# A nanobody against the aromatic face of a VOC family protein

The binder covers a surface of a VOC family protein from Staphylococcaceae where strands carrying aromatic and charged side chains meet an acidic loop and short helical stretches, one bearing a tryptophan. All structures and binding outcomes here come from computation, not experiment.

Target sequence: MKVTNLRLLTNNYQTMFHFYNDKLKLECMYGDLDSNYADFKFGDIYLSLFNKKAMMSVLNFKENDEFKNFQQAIIIKVDDLHATYDYVSKITNIITKPTERIEWGINCFHIVDPDENILEFYTDI

Starting nanobody: QLQLVESGGGLVQAGGSMRLSCAASRNTFGLDVGWHRQAPGKQRELVAKIIFDFPSYADSVKGRFTISRDNTKNTVYLQMNSLKVEDTAVYYCAAFNSHSRRTYWGQGTQVTVSS

The two are predicted to dock like this:
Amino acid sequence: MKVTNLRLLTNNYQTMFHFYNDKLKLECMYGDLDSNYADFKFGDIYLSLFNKKAMMSVLNFKENDEFKNFQQAIIIKVDDLHATYDYVSKITNIITKPTERIEWGINCFHIVDPDENILEFYTDI
Amino acid sequence: QLQLVESGGGLVQAGGSMRLSCAASRNTFGLDVGWHRQAPGKQRELVAKIIFDFPSYADSVKGRFTISRDNTKNTVYLQMNSLKVEDTAVYYCAAFNSHSRRTYWGQGTQVTVSS
């Protein structure tokens, strides 16, 4: 398995973009101040900024508050999604079952770790 | 492949309104979909973007332009009100897939605002 993104979830995108782009001066690979999603080069992975409410809708969470505990998602590419799911489903609750996301070209499922970090496991379709 | 086709451009007088459409060949809900424009001799610039139902706008168009979507038609719209001569440009639709990091562009539609 390979981490591809550390995705930071934010209700304050412009302030976060300014911090990473202008203050910390990371190399921006996609997005700008007037976007809702950005990728910064971060070693062999991407540091991503993403609208928190948009990510919560992917998880089918209906709560409309700030979702204070959900600050990040770790995005993990795996070689065998079914084998990964079979193991993970025995050790913890599944937030979303393996689902083809045709718009992104992936099959993925989600869990939350004990400290409420989101994990997305995916494979290319 | 994802294909994007813009329509709705044309000639309009200053102060007028126009709506652009970006029809996608498949569902784009979850992609970062938006409008860019390029005036003659200038660089292409962001106008507006939408991801799910969360829009954002360039400062130059805030309060005048509205981006929206109709998922039943796989279409994203740009409603342009209070048009100015400086809004004259070719308007391009773009969609970004955060997993593949690929951007898909339409062919563009001309908007001309006459005084």

Numbering is sequential along each chain and follows no antibody scheme. Each trial mutates the best binder so far, called the reference, and is compared with it.

## CDR3 and CDR1 around target Tyr37 and Trp104

Trial 1 makes p.Ser98Gly in CDR3, where the serine rests against target Tyr37. The mutation is predicted to be damaging. The variant has no reliable pose, so its contacts are unknown, but glycine may loosen the loop as well as giving up the side-chain contact.

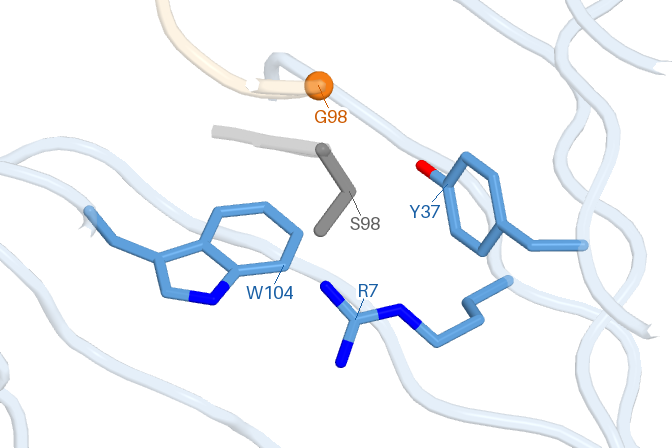
The p.Ser98Gly site, with the old side chain in gray, the new residue in orange and target Arg7, Tyr37 and Trp104 in blue. Each close-up shows one of several predicted models, with close polar atoms joined by dashes; some don't hold up in repeat predictions, and the text doesn't count them.

Trial 2, p.Phe29Ser, replaces a CDR1 ring that only grazes target Glu103. The predicted effect is damaging, and the binder's placement becomes uncertain. So faint a contact does not explain the result; the ring may help shape CDR1.

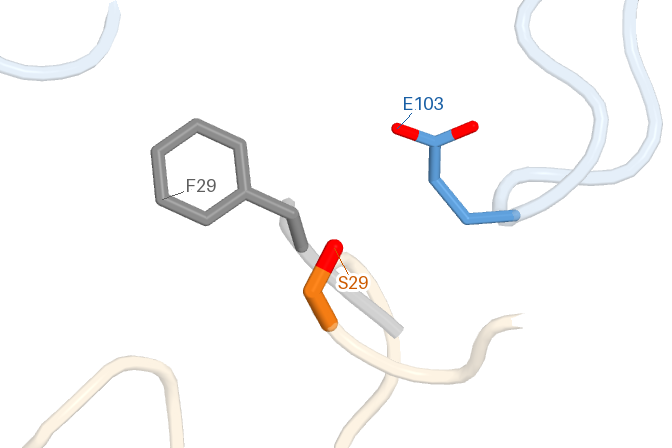
The p.Phe29Ser site beside target Glu103.

Trial 3 introduces p.Leu31Lys in CDR1, where leucine lightly brushes target Glu103 and Trp104. Lysine is predicted to be damaging. No dependable complex emerges despite the nearby glutamate, perhaps because the loop needs a hydrophobic side chain here.

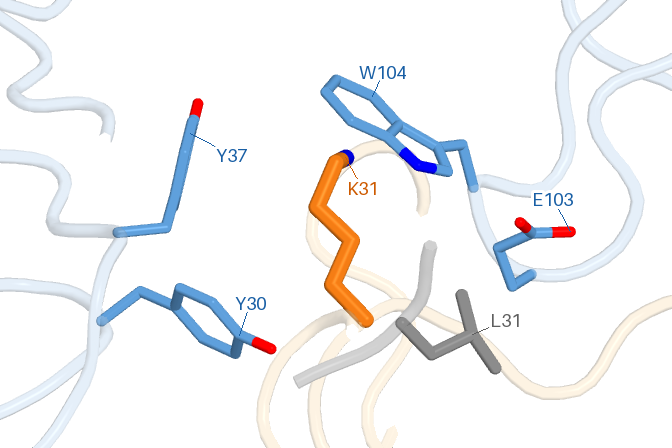
The p.Leu31Lys site with target Tyr30, Tyr37, Glu103 and Trp104.

Trial 4 combines p.Leu31His, p.Ser56Ile and p.Phe96Pro. Leu31 skims target Glu103 and Trp104, CDR2 Ser56 hydrogen-bonds to the backbone of target Asp34, and CDR3 Phe96 lies against target Tyr30 and Tyr37. Together the mutations are predicted to be damaging, with no trustworthy pose. Losing either the hydroxyl or the ring could matter, but the effects cannot be separated.

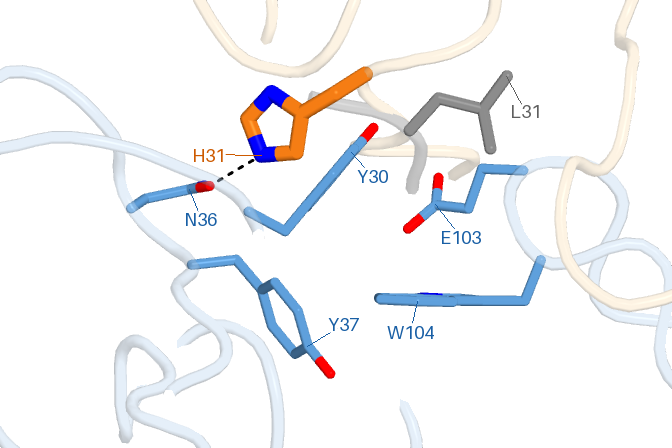
The p.Leu31His site with target Tyr30, Asn36, Tyr37, Glu103 and Trp104.

Trial 5, p.Phe96Tyr, adds a hydroxyl to the CDR3 ring that meets target Tyr30 and Tyr37. It is predicted to be strongly advantageous, and the variant becomes the reference. Tyr96 keeps those aromatic contacts while also touching and hydrogen-bonding to target Asp39. Binder Arg101 exchanges its salt bridge with that aspartate for a hydrogen bond to the backbone of target Thr4, and binder Phe52 leaves target Ala54. The gain probably comes from giving the carboxylate a well-placed donor without sacrificing ring packing.

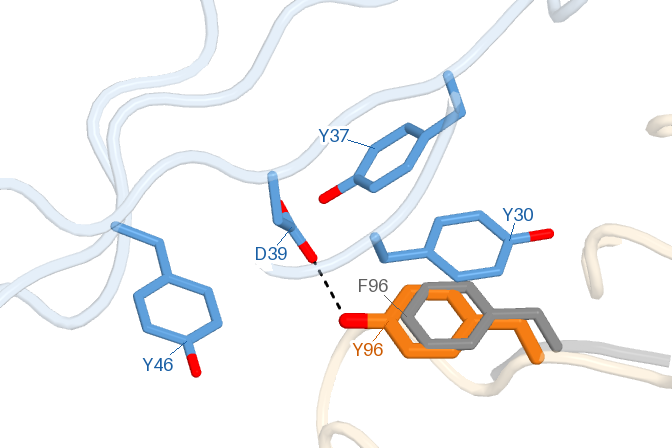
The p.Phe96Tyr site among target Tyr30, Tyr37, Asp39 and Tyr46.

## The target's helices and neighboring strands

Trial 6 makes p.Gly30Tyr in CDR1, where the glycine backbone hydrogen-bonds to target Trp104. This is predicted to be severely damaging. The binder cannot be placed with confidence; a large ring may crowd the close backbone approach that glycine allows.

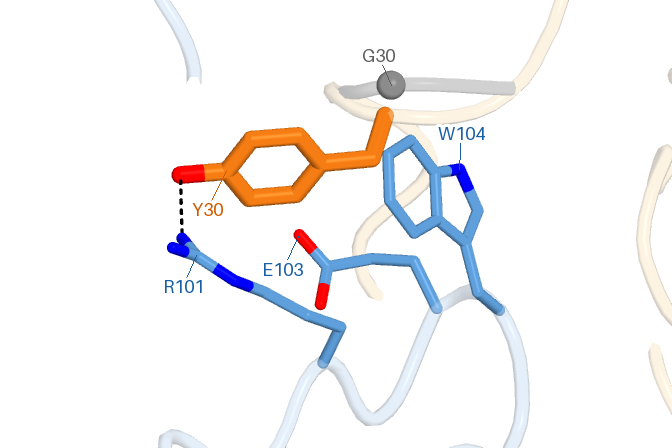
The p.Gly30Tyr site near target Arg101, Glu103 and Trp104.

Trial 7 joins p.Phe29Gln, p.Phe52Asn and p.Ser98Glu. Phe29 grazes target Glu103, CDR2 Phe52 sits against target Phe50, Val58 and Trp104, and Ser98 touches target Tyr37. The set is predicted to be highly damaging. Gln29 only brushes target Glu103 and Trp104, while Asn52 contacts target Ala54 and hydrogen-bonds to its backbone. Glu98 forms a salt bridge with target Arg7 and adds a hydrogen bond to the contact with target Tyr37. These polar bonds may not repay the cost of shedding water and losing hydrophobic packing, though no single mutation can be blamed.

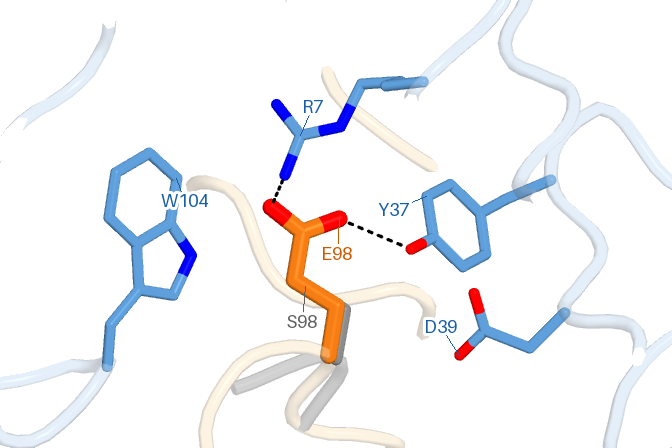
The p.Ser98Glu site with target Arg7, Tyr37, Asp39 and Trp104.

Trial 8, p.Gly30Phe, returns to the glycine whose backbone bonds to target Trp104. Phenylalanine is predicted to be strongly damaging and leaves the pose unresolved. Since it lacks tyrosine's hydroxyl, bulk or lost backbone freedom is the likelier problem for both.

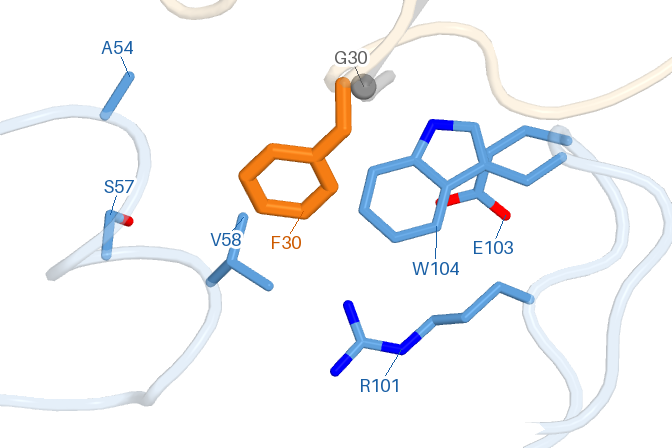
The p.Gly30Phe site with target Ala54, Ser57, Val58 and Trp104.

## The target's acidic loop and the strands beside it

Trial 9 brings together p.Leu31Ile, p.Ser56Gly and p.Tyr96Glu. In this reference, Leu31 presses against target Glu103 and Trp104, and Ser56 bonds to the target's Asp34 backbone and touches its Ser35. Tyr96 engages target Tyr30, Tyr37 and Asp39. The combination is predicted to be very damaging, without a credible pose. Replacing a ring with a carboxylate beside target Asp39 is a plausible cause, but it is not tested alone.

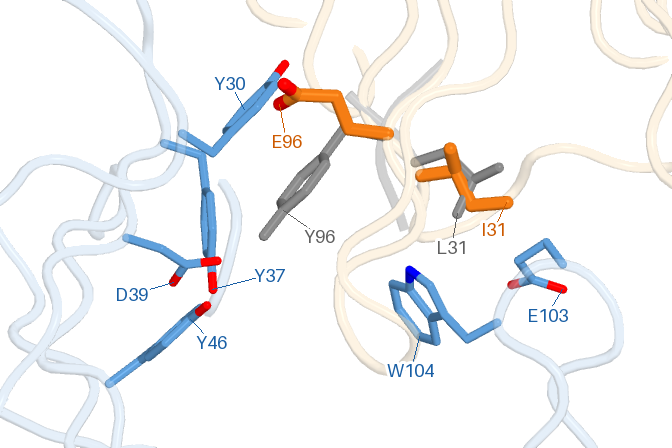
The p.Tyr96Glu and p.Leu31Ile sites, laid onto the reference pose, with target Tyr30, Tyr37, Asp39, Glu103 and Trp104.

Trial 10 applies p.Ser98Arg to the serine against target Tyr37. Arginine is predicted to be damaging. It keeps that contact but brings a positive charge close to target Arg7, and repulsion probably accounts for the decline. Elsewhere, binder Phe52 trades target Phe50 for Ala54, and binder Arg101 gains a hydrogen bond to target Asn5.

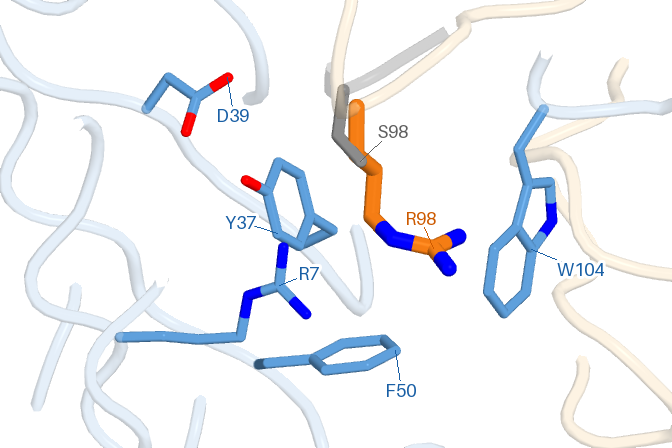
The p.Ser98Arg site with target Arg7, Tyr37, Asp39, Phe50 and Trp104.

Trial 11 comprises p.Ala58Ser, p.Tyr96Phe and p.Asn97Val. CDR2 Ala58 just reaches target Asp34, Tyr96 bonds to target Asp39 beside the target's tyrosines, and CDR3 Asn97 lies against target Trp104 and bonds to its backbone. The result is predicted to be severely damaging, and the new contacts cannot be assigned. Undoing trial 5 probably contributes, and valine cannot make asparagine's side-chain hydrogen bonds.

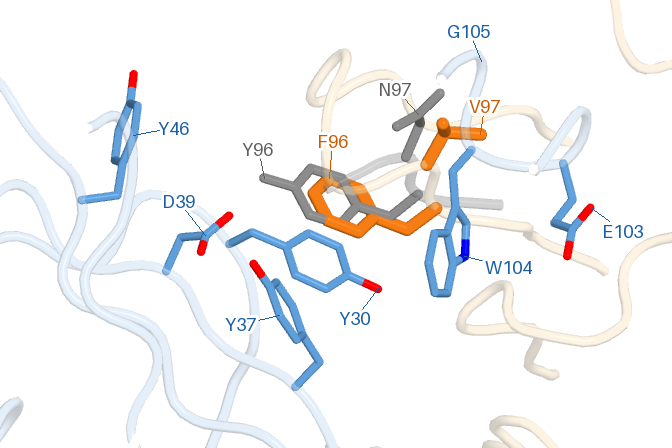
The p.Tyr96Phe and p.Asn97Val sites with target Tyr30, Tyr37, Asp39 and Trp104.

Trial 12, p.Ser56Glu, changes the serine that touches target Ser35 and bonds to the backbone of target Asp34. A strongly damaging effect is predicted, with no settled pose. Glutamate is longer, lacks the hydroxyl donor and would bring negative charge to an acidic loop, any of which may be responsible.

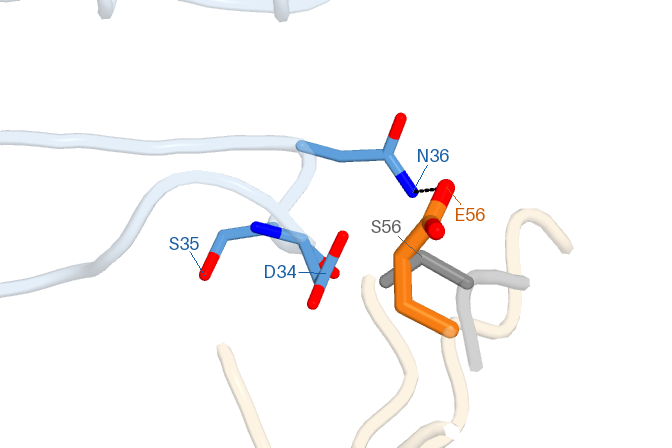
The p.Ser56Glu site beside target Asp34, Ser35 and Asn36.

Trial 13 groups p.Lys49His, p.Ala58Arg and p.Arg101Leu. CDR2 Lys49 hydrogen-bonds to target Tyr30 and Ser35, and Ala58 skims target Asp34. CDR3 Arg101 bonds to the target's Thr4 backbone and leans on its Tyr46. These mutations are predicted to be highly damaging as a group. The complex is too uncertain to interpret, although losing the long donors at binder positions 49 and 101 may outweigh any attraction between Arg58 and target Asp34.

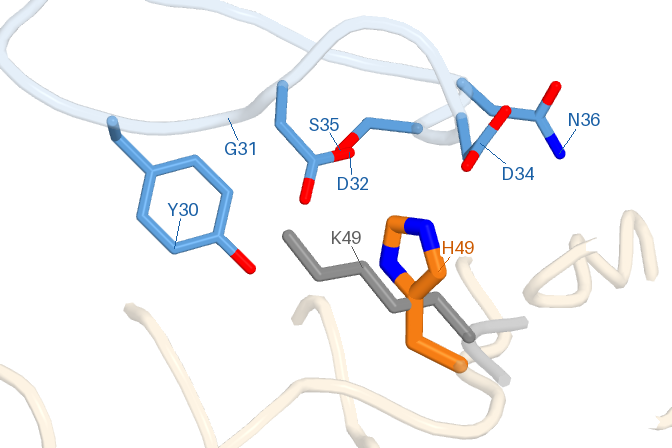
The p.Lys49His site with target Tyr30, Asp32, Asp34 and Ser35.

## CDR2 near target Val58 and Asn36

Trial 14, p.Phe52Ala, removes the ring lying against target Phe50, Val58 and Trp104. The mutation is predicted to be advantageous and joins Tyr96 in the reference. Ala52 makes only glancing contact with target Ala54, Ser57 and Val58. However, binder Phe29 now meets target Val58, binder Ile51 reaches target Asn36, and binder Ser98 hydrogen-bonds to target Arg7. The ring may have been keeping the surrounding loops from seating closely.

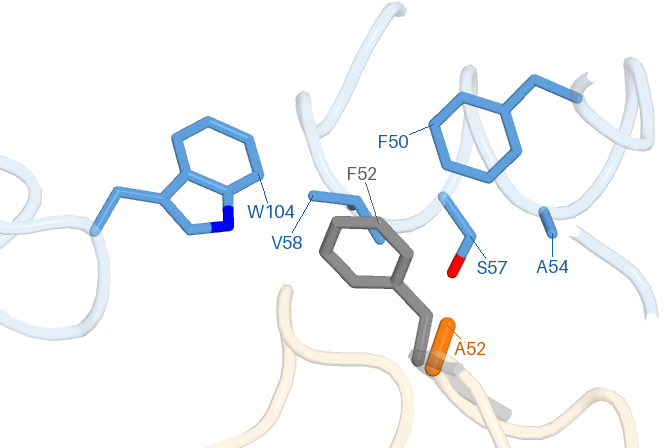
The p.Phe52Ala site with target Phe50, Ala54, Ser57, Val58 and Trp104.

Trial 15 makes p.Pro55Asn at a CDR2 proline in faint contact with target Asn36. It is predicted to be tolerated, with essentially no change, and the reference keeps proline. Asn55 is equally peripheral, while binder Ile51 loses its packing and binder Phe54 its backbone hydrogen bond with target Asn36. Those contacts may contribute little.

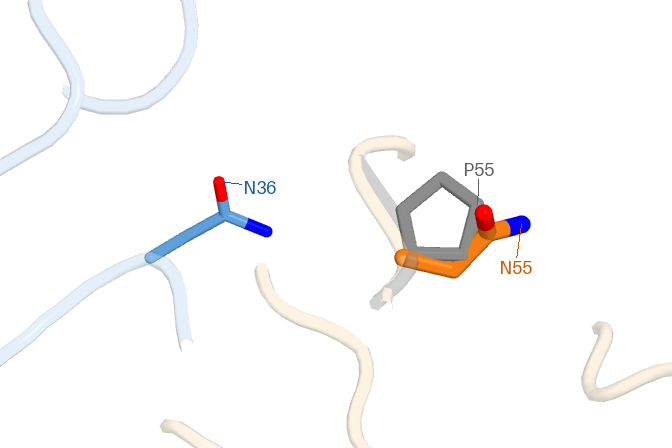
The p.Pro55Asn site beside target Asn36.

## The surface between target Val58, Trp104 and Arg7

Trial 16 places p.Gly30Trp at the CDR1 backbone link to target Trp104. Tryptophan is predicted to be very damaging. It lies against target Val58, Arg101, Trp104 and Cys108, but the backbone hydrogen bond disappears. Binder Ile51 also loses target Asn36, and binder Ser98 its bond to target Arg7. As suspected for the other rings here, bulk seems to disturb the fit more than new packing can repay.

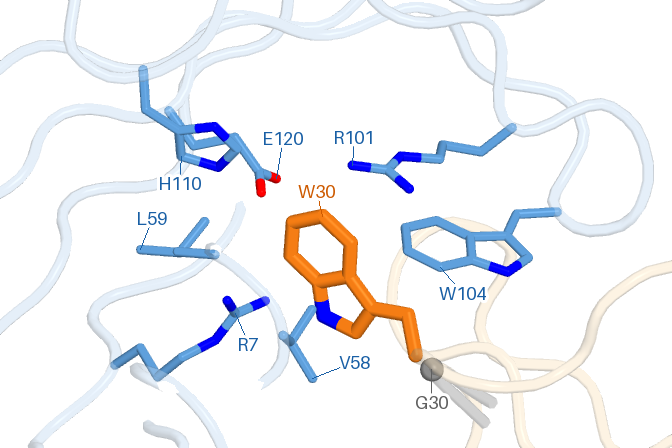
The p.Gly30Trp site with target Arg7, Val58, Arg101 and Trp104.

Trial 17 combines p.Phe29Tyr, p.Ser98Leu and p.His99Tyr. Phe29 touches target Val58, and Ser98 bonds to target Arg7 while resting on target Tyr37. CDR3 His99 sits among target Trp104, Ile106 and Tyr122 and bonds to target Glu120. The combination is predicted to be advantageous and becomes the reference.

Tyr29 keeps its packing and adds a hydrogen bond to target Ser57. Leu98 gives up the bond to target Arg7 but spans target Tyr37 and Phe50. Tyr99 retains histidine's partners and now both lies against and hydrogen-bonds to target Arg7 and Glu120. Binder Lys49 gains a salt bridge with target Asp32, while binder Arg101 loses its bond to target Thr4. Fuller packing with polar partners still satisfied is a likely explanation, though the credit cannot be divided.

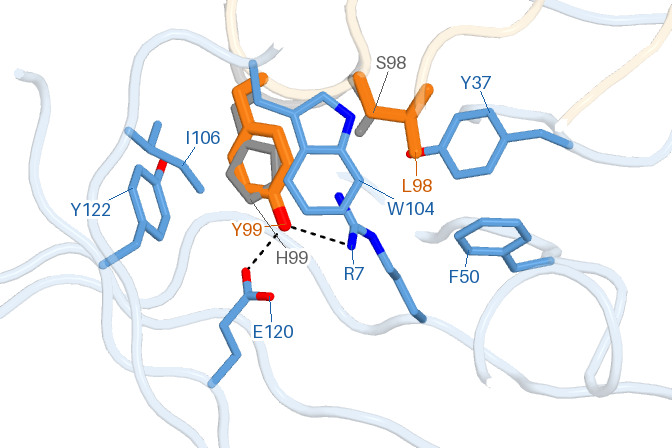
The p.His99Tyr and p.Ser98Leu sites with target Arg7, Tyr37, Phe50, Trp104, Glu120 and Tyr122.

## The whole interface

The highest-ranked design is that of trial 17, carrying p.Phe29Tyr, p.Phe52Ala, p.Phe96Tyr, p.Ser98Leu and p.His99Tyr. Its interface is modelled with confidence, and it is predicted to be far better than the start.

Final nanobody: QLQLVESGGGLVQAGGSMRLSCAASRNTYGLDVGWHRQAPGKQRELVAKIIADFPSYADSVKGRFTISRDNTKNTVYLQMNSLKVEDTAVYYCAAYNLYSRRTYWGQGTQVTVSS

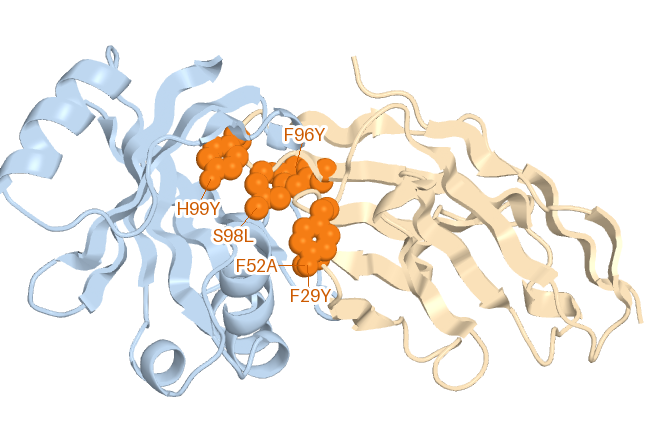
The final complex, with the target in pale blue, the binder in pale orange and side chains that differ from the start as orange spheres.

The predictions favor a CDR3 that pairs aromatic packing with hydrogen bonding. Binder Tyr96 is the clearest case, meeting target Tyr30 and Tyr37 while bonding to target Asp39. Binder Asn97 holds the backbone of target Glu103 and Trp104. Hydrophobic Leu98 and hydroxyl-bearing Tyr99 are favored as a set with CDR1 Tyr29.

Near the target's helices, the predictions favor small binder residues, glycine at 30 and alanine at 52, alongside a ring at 29 and leucine at 31. At the acidic loop they favor keeping the donors Lys49 and Ser56. They disfavor aromatic bulk at binder position 30, serine at 29, lysine at 31, glutamate at 56, and glycine or arginine at 98. Added contacts appear to help only when the surrounding loops can still sit closely against the target.